A tyrosine on a helix of the target, a YCII-related domain-containing protein from Actinomycetota, marks the binding site. It forms a nonpolar patch with a proline and two phenylalanines, bordered by charged and polar side chains.

Target sequence: MSTFVFRLEAPRPNFALDMTDEERQVMARHAAYWQPFIDSGQMVVFGPVLEQTGSWGLGVIEAEDEDELRQFAAADPVVTTGTGNIEIGKMLAGFVRPA

Starting design, a 94-residue minibinder: NEAAEALERVFARVSGRMQKKFRRRMRKARENSKNEEEREEKAEKARRKFRRDARKLMRKYAKGVIDIQENGGTEEKVEKYAKELEEIAEEALQ

Predicted complex (target, then binder):
């Protein structure tokens, strides 16, 4: 069991604030897609991040297999529709607050 | 892609049913246990089962979507994957 960080690259800098209705629907599908991991507690953090240079989506997820997680990410509606891209990194160290 | 979207609708439906069942199992663990130790034992059992079942569902769904995207989708292929997702969900609901 390892912890991974996924970074959802948005199609443009202010995406979190200026989505079209179609893009909103894609993002709702994206959230619903990961909901099983949210419910199971494997998704430690899930949500959009706004920086001065733009927005992106954060996921911090516990997973047993990196290649399997990459397959899950490849099937995410946000990726398959061409709306955004997900990059995955293995978290090397860190602390998570108590439950 | 109509085929991928059809499969996604099945995934959303069965995933929702599994999530509802999981929430019910967690509620029963809180309501029907004799003490805190039994409550935690039942809750952890429910979490482990849901984690396994959710992983199975996600694995099958991701395979189906990627296959449809790479190799094309037919009504028959969608029905095959949909049946597999339903079977995983039925096992999870038991």
């Amino acid at each position: 069991m390892s912890t991974f960080v996924f970074r959802l690259e948005a199609p443009r800098p202010n995406f979190a604030l200026d989505m079209t209705d179609e893009e909103r629907q894609v993002m709702a599908r994206h959230a619903a897609y990961w909901q099983p991991f949210i419910d199971s507690g494997q998704m430690v953090v899930f949500g959009p991040v706004l920086e001065q240079t733009g927005s992106w989506g954060l996921g911090v997820i516990e997973a047993e297999d990196e290649d399997e997680l990459r397959q899950f990410a490849a099937a995410d509606p946000v990726v398959t529709t061409g709306t955004g891209n997900i990059e995955i990194g293995k978290m090397l160290a860190g602390f998570v607050r108590p439950a | 892609n109509e085929a991928a979207e059809a499969l996604e609708r099945v995934f959303a439906r069965v995933s929702g049913r599994m999530q509802k069942k999981f929430r019910r199992r967690m509620r029963k663990a809180r309501e029907n246990s004799k003490n805190e130790e039994e409550r935690e034992e039942k809750a952890e059992k429910a979490r482990r089962k849901f984690r396994r079942d959710a992983r199975k569902l996600m694995r099958k769904y991701a395979k189906g979507v990627i296959d449809i995207q790479e190799n094309g989708g037919t009504e028959e292929k969608v029905e095959k994957y949909a049946k597999e997702l339903e079977e995983i969900a039925e096992e999870a609901l038991q």

All structures and outcomes here are computed predictions, not measurements, and real binding may differ.

The binder's first helix places F11 against that tyrosine, target Y33, while its E8 and R23 form salt bridges with target R29 and D39. Its second helix lays M58 across target Y33, F37 and F72 and points R55 and R59 toward target E68. Each round makes substitutions in the baseline, the best binder so far, and they carry forward only if the variant is superior.

Round 1 combines E8N and Q69K. E8 pairs with target R29, and Q69 rests on target T80. Predicted binding is greatly reduced. K69 keeps the T80 contact, but N8 only grazes target R29 and P77, which suggests that the lost salt bridge is the main cost.

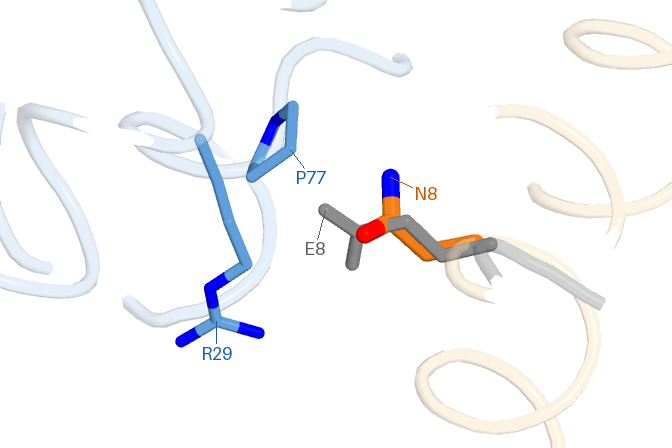
Binder E8N beside target R29 and P77, with the old side chain gray, the new one orange and target residues blue. Here and below, any dashes link polar atoms that lie close in one sampled model; the text follows the consensus of the predictions, so the two can differ.

Round 2 makes F22H, on the first helix at the fringe of target D39, and R51E, where the arginine hydrogen bonds to the target S40 backbone and lies against Q42. The variant is inferior by the score. H22 stays peripheral, while E51 keeps Q42 but loses the hydrogen bond, and binder R55 loses its salt bridge to target E64. An added carboxylate may suit this acidic surface poorly.

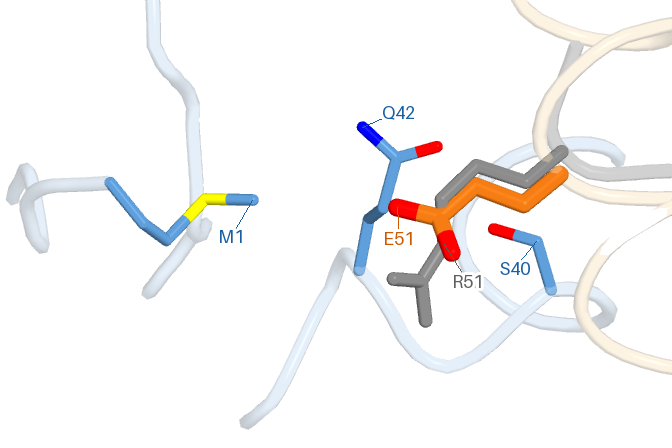
Binder R51E with target S40 and Q42.

Round 3 tests M58I and Y61F on the second helix. M58 spans target Y33, F37 and F72, and Y61 also leans on Y33. The pair is predicted to be highly damaging. F61 still meets Y33, but I58 trades it for target P36. A branched side chain may fit among the rings less well than flexible methionine, although the missing tyrosine hydroxyl could also matter.

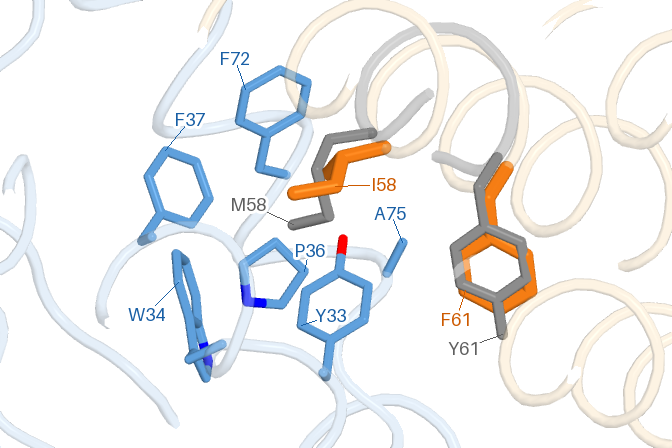
Binder M58I and Y61F among target Y33, W34, P36, F37, F72 and A75.

Round 4 pairs A4L, at a position without lasting target contact, with F50H, where the phenylalanine covers target P36, D39 and S40. Predicted binding is improved, and both substitutions enter the baseline. H50 retains D39 and S40, binder A54 now meets target P36 and F37, and M58 reaches target W34. The second helix may be seating more closely, though neither substitution can be credited alone.

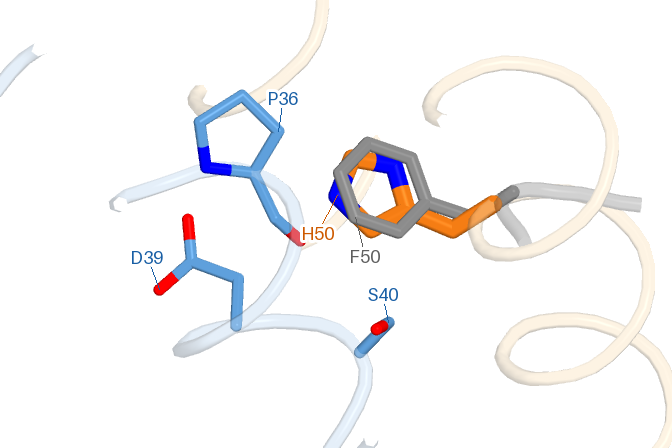
Binder F50H next to target P36, D39 and S40.

Round 5 introduces E8G at the salt bridge to target R29 and I66V at a contact with target Q71. The variant is far inferior by the score, and no reliable bound arrangement emerges. Loss of the charge pair is a plausible cause, perhaps compounded by glycine's tendency to loosen helices.

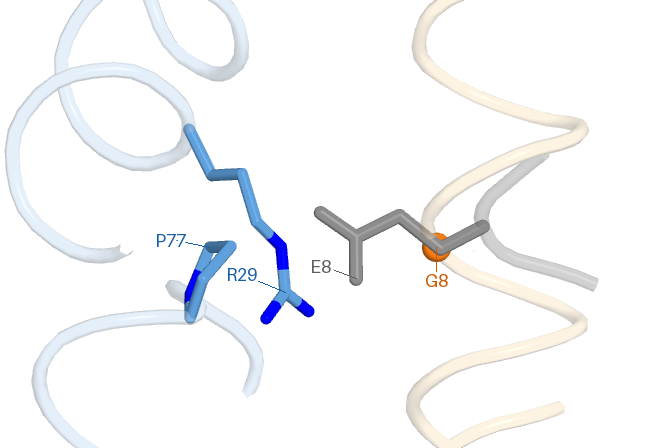
Binder E8G near target R29 and P77.

Round 6 makes F11K, F22V, R51S and A54Q. In the baseline, F11 contacts target Y33, F22 lies on target D39, R51 skims target S40 and Q42, and A54 sits against target P36 and F37. The variant is predicted to bind much more weakly. S51 hydrogen bonds to Q42, but K11 hardly reaches Y33, V22 leaves the interface and Q54 loses F37. Poorer coverage of the nonpolar patch probably contributes.

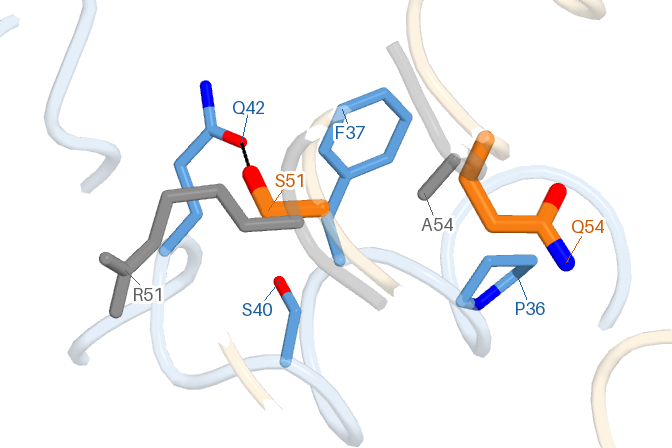
Binder R51S and A54Q with target P36, F37, S40 and Q42.

Round 7 combines Q19Y, where the first helix contacts target Q35, with A54Y, over target P36 and F37. The change is predicted to be very harmful. Y19 hydrogen bonds to target D39 and Y54 to the target Y33 backbone, yet binder H50 comes away from D39 and S40, and M58 from target W34. The bulky rings may make their bonds at the expense of neighbouring packing.

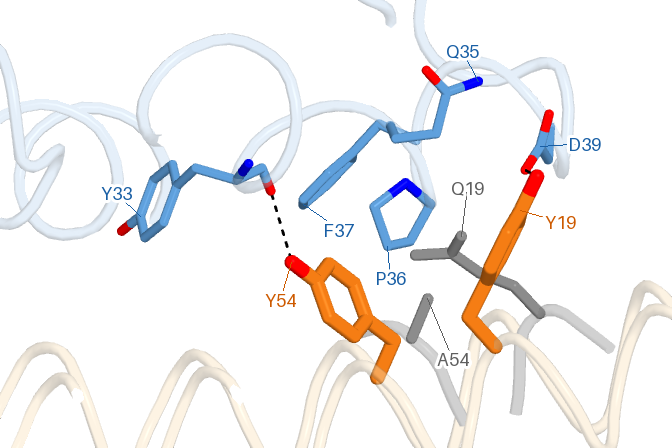
Binder A54Y and Q19Y with target Y33, Q35, P36, F37 and D39.

In round 8, E8K reverses the charge facing target R29, and A54T alters the contact with target P36 and F37. Predicted binding is sharply reduced. K8 hydrogen bonds to target T80 but brings a positive charge close to R29, while T54 keeps only F37. Repulsion is a likely cause, possibly alongside poorer packing.

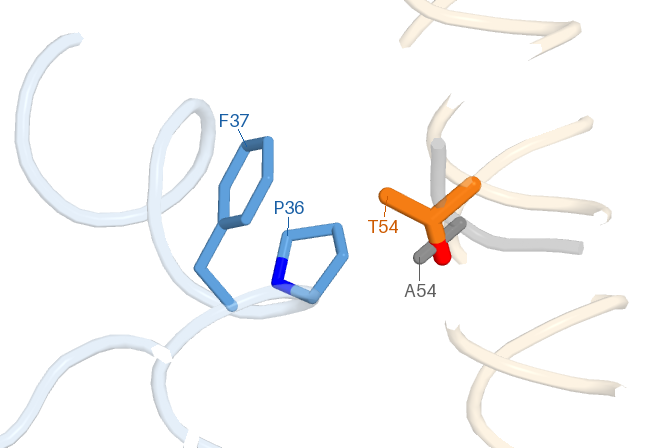
Binder A54T beside target P36 and F37.

Round 9 tests Q19I, at the contact with target Q35, and A54S, opposite target P36 and F37. Predicted binding is essentially unchanged, so the baseline stands. I19 touches both Q35 and P36, S54 only brushes P36, and binder R51 regains its hydrogen bond to the target S40 backbone. Small gains and losses may cancel.

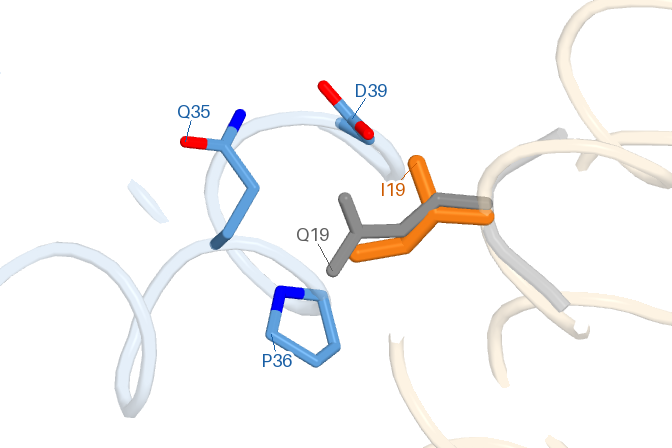
Binder Q19I near target Q35, P36 and D39.

Round 10 makes E8N and Q19M, replacing the partners of target R29 and Q35 respectively. The pair is predicted to be severely damaging, and the binder's placement becomes uncertain. Position 19 accepts a nonpolar residue in round 9, whereas E8N also accompanies the large loss in round 1, so the missing carboxylate is the likelier cause.

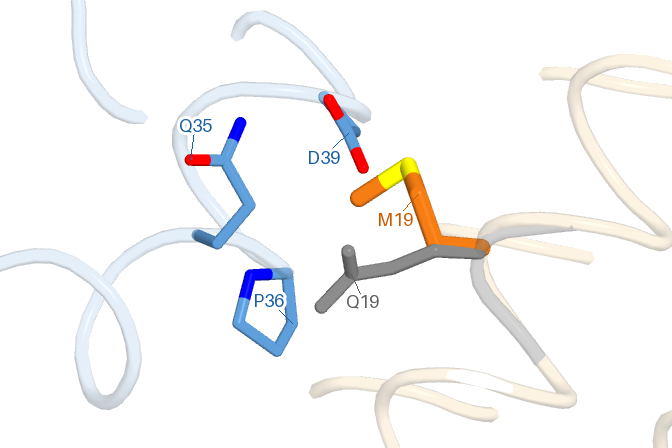
Binder Q19M laid onto the earlier design's pose, with target Q35, P36 and D39.

Round 11 applies E8L and R55G to residues that form salt bridges with target R29 and E68. The variant is predicted to bind far more weakly, and its modelled position is too uncertain for contacts to be read. Removing a charge pair from each helix may leave too little to orient the binder.

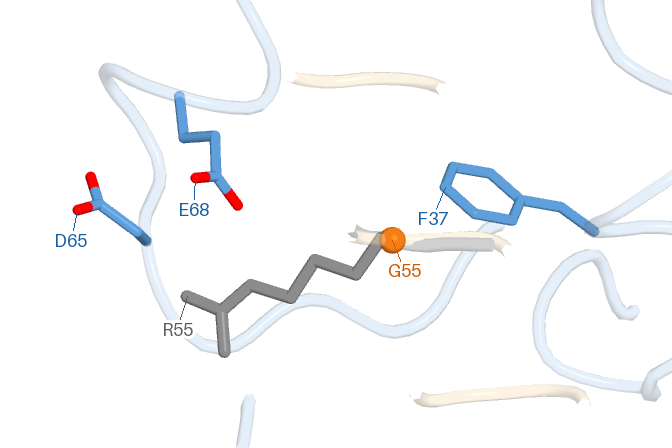
Binder R55G with target F37, D65 and E68.

Round 12 combines R51S and R59K. R51 lightly touches target S40 and Q42, while R59 pairs with target E68 and lies along F72. The substitutions are predicted to be tolerated, without a gain, and are not kept. S51 hydrogen bonds to Q42, and K59 preserves both roles of the arginine, suggesting that either long cationic side chain serves here.

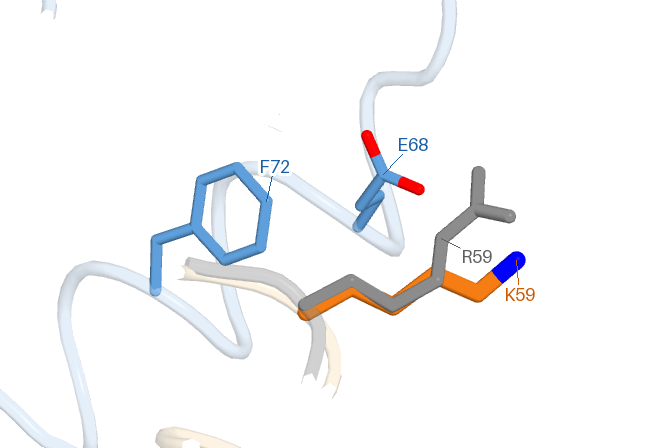
Binder R59K beside target E68 and F72.

Round 13 shortens two side chains through R51A, at the edge of target S40 and Q42, and I66A, at the contact with target Q71. The variant is superior by the score and becomes the baseline. A51 remains marginal and A66 has no stable contact, but binder E8 gains target P77 and Y61 gains target A75, as Q69 eases off target T80. Reduced bulk may let the binder settle differently, though the local contacts do not explain the gain.

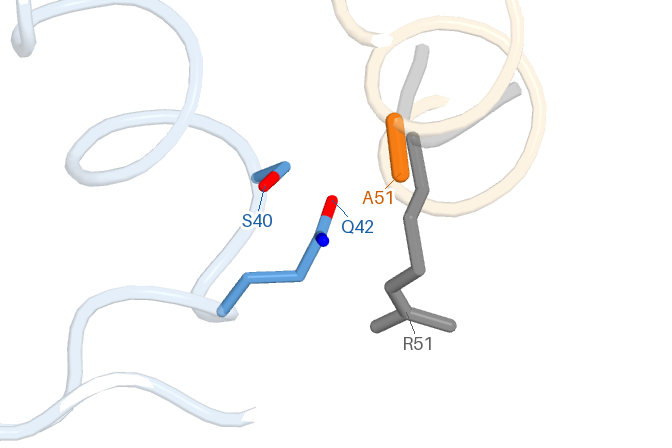
Binder R51A near target S40 and Q42.

Round 14 makes F11K, R47E, A51G and A54G. F11 rests on target Y33, and the others make only glancing contacts: R47 with target S40, A51 with target S40 and Q42, and A54 with target P36 and F37. The set is predicted to be harmful. K11 still lies on Y33, but G54 loses contact and binder R55 gives up the baseline's salt bridges to target E64 and E68, turning toward F37 and Q42. That exchange, or a helix loosened by glycines, could account for the decline.

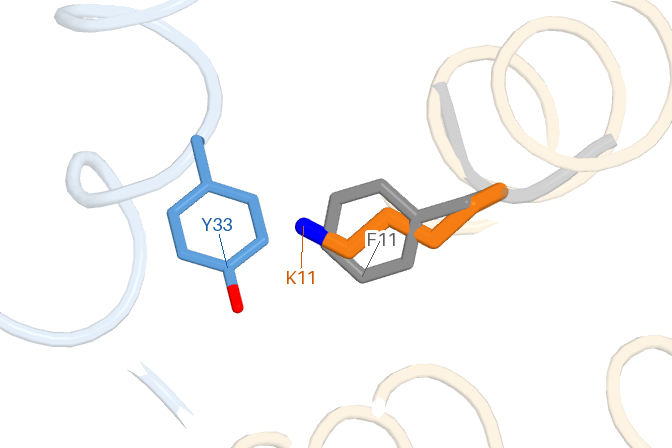
Binder F11K against target Y33.

Round 15 changes the second helix with H50F, M58I, Y61F and Q69E. H50 covers target P36, D39 and S40, and M58 contacts target Y33, W34, F37 and F72. Y61 meets target Y33 and A75, while Q69 just reaches target T80. Predicted binding is greatly reduced, with no dependable model of the complex. The recurrence of M58I and Y61F from round 3 casts suspicion on that pair without separating its members.

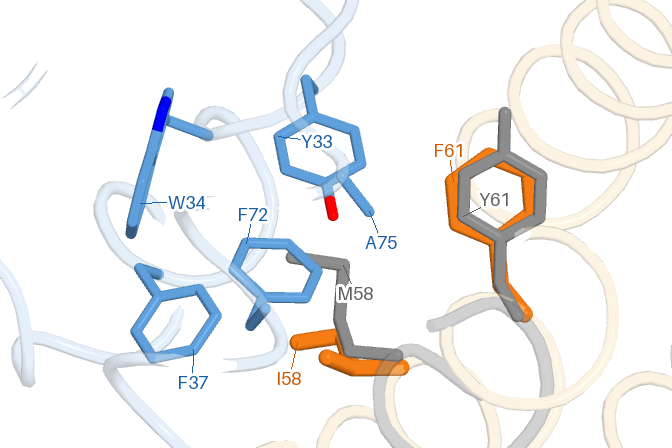
Binder M58I and Y61F with target Y33, W34, F37, F72 and A75.

Round 16 makes V14L, H50F, A51R and A54L. V14 has no persistent target contact, H50 lies on target P36, D39 and S40, A51 grazes target S40 and Q42, and A54 grazes target P36 and F37. The variant is predicted to bind more tightly and becomes the baseline. L54 fits against P36 and F37, F50 covers P36 and S40, and R51 hydrogen bonds to the S40 backbone, while L14 stays off the interface. Leucine plausibly fills nonpolar space that alanine leaves open, but its contribution is not isolated.

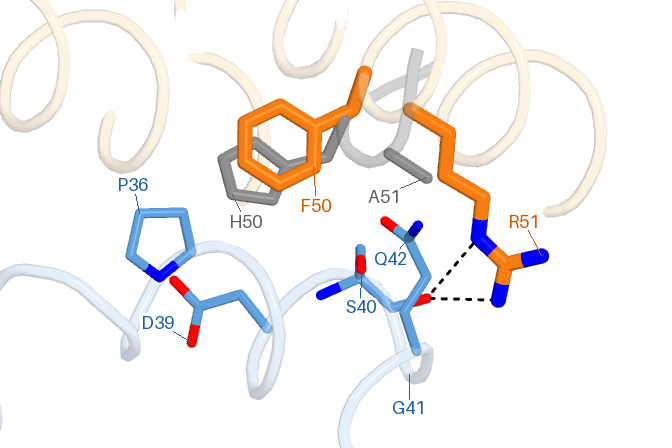
Binder H50F and A51R with target P36, D39, S40, G41 and Q42.

Round 17 tests F11Y and F22M, at phenylalanines lying against target Y33 and D39 respectively. The variant is inferior by the score. Both new side chains keep those partners, and binder R47 gains target S40, so the contacts leave the loss unexplained.

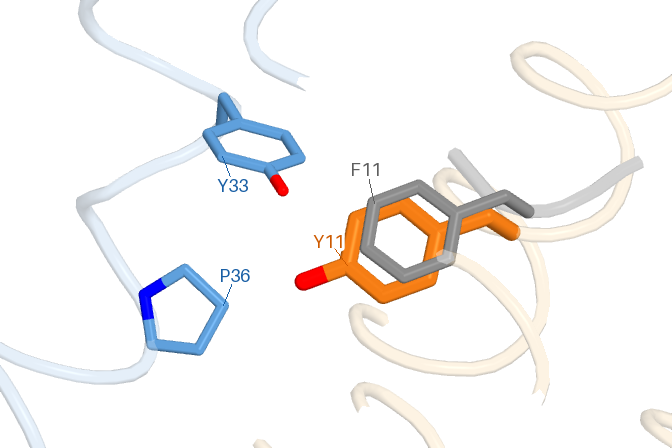
Binder F11Y beside target Y33 and P36.

Round 18 introduces F22K, F50N, M58E and Y61Q. F22 contacts target D39, F50 covers target P36 and S40, M58 spans target Y33, F37 and F72, and Y61 meets target Y33 and A75. The set is predicted to be highly damaging, and the binder cannot be placed with confidence. Polar side chains probably cover the aromatic patch poorly, and burying a charge at position 58 would be costly.

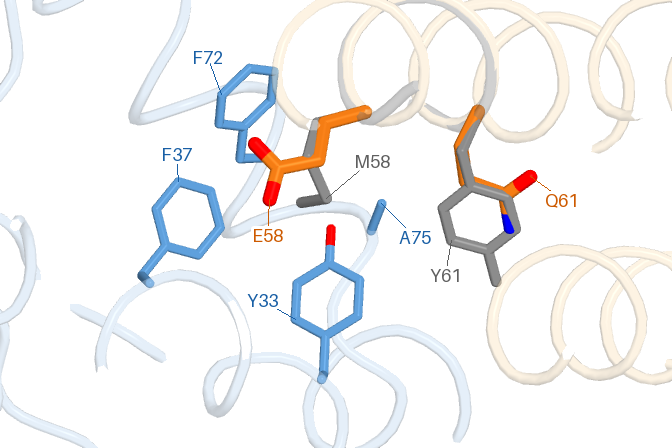
Binder M58E and Y61Q laid onto the earlier design's pose, with target Y33, F37, F72 and A75.

The best design overall is the round 16 variant, which is far superior to the start by the score and has a confidently predicted interface. It carries A4L, V14L, A54L and I66A, with positions 50 and 51 back at their starting residues.

Final sequence: NEALEALERVFARLSGRMQKKFRRRMRKARENSKNEEEREEKAEKARRKFRRDLRKLMRKYAKGVADIQENGGTEEKVEKYAKELEEIAEEALQ

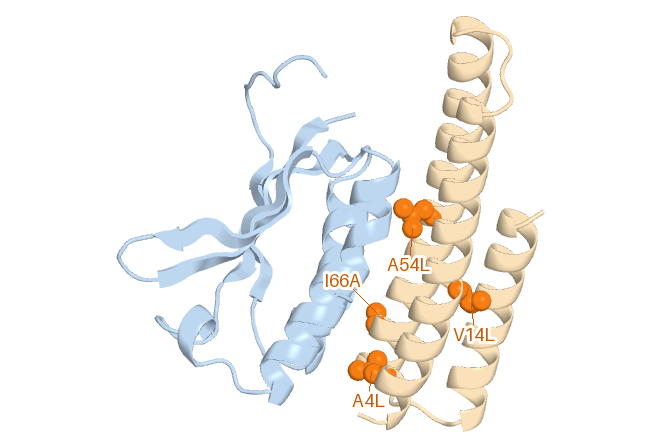
The whole final complex, with the target pale blue, the binder pale orange and side chains that differ from the start as orange spheres.

Against this target, the predictions favor a nonpolar centre flanked by complementary charges. Binder M58 spans target Y33, F37 and F72, the rings of binder F11 and Y61 lie against Y33, and a leucine at binder position 54 covers target P36 and F37. Around them, binder E8 pairs with target R29, and every variant lacking this glutamate fares far worse, though it is never changed alone. Positive side chains face the target's acids: R23 meets D39, R55 meets E64 and E68, and arginine or lysine at position 59 meets E68.

The predictions allow more freedom at the rim, with phenylalanine or histidine at binder position 50, arginine, alanine or serine at 51, and a side chain as small as alanine at 66. Judging from combined substitutions, they disfavor neutralizing or reversing E8, replacing M58 and Y61 together, exchanging F11 or F22, placing glutamate at 51 or glutamine or tyrosine at 54, and introducing glycine into the interface helices.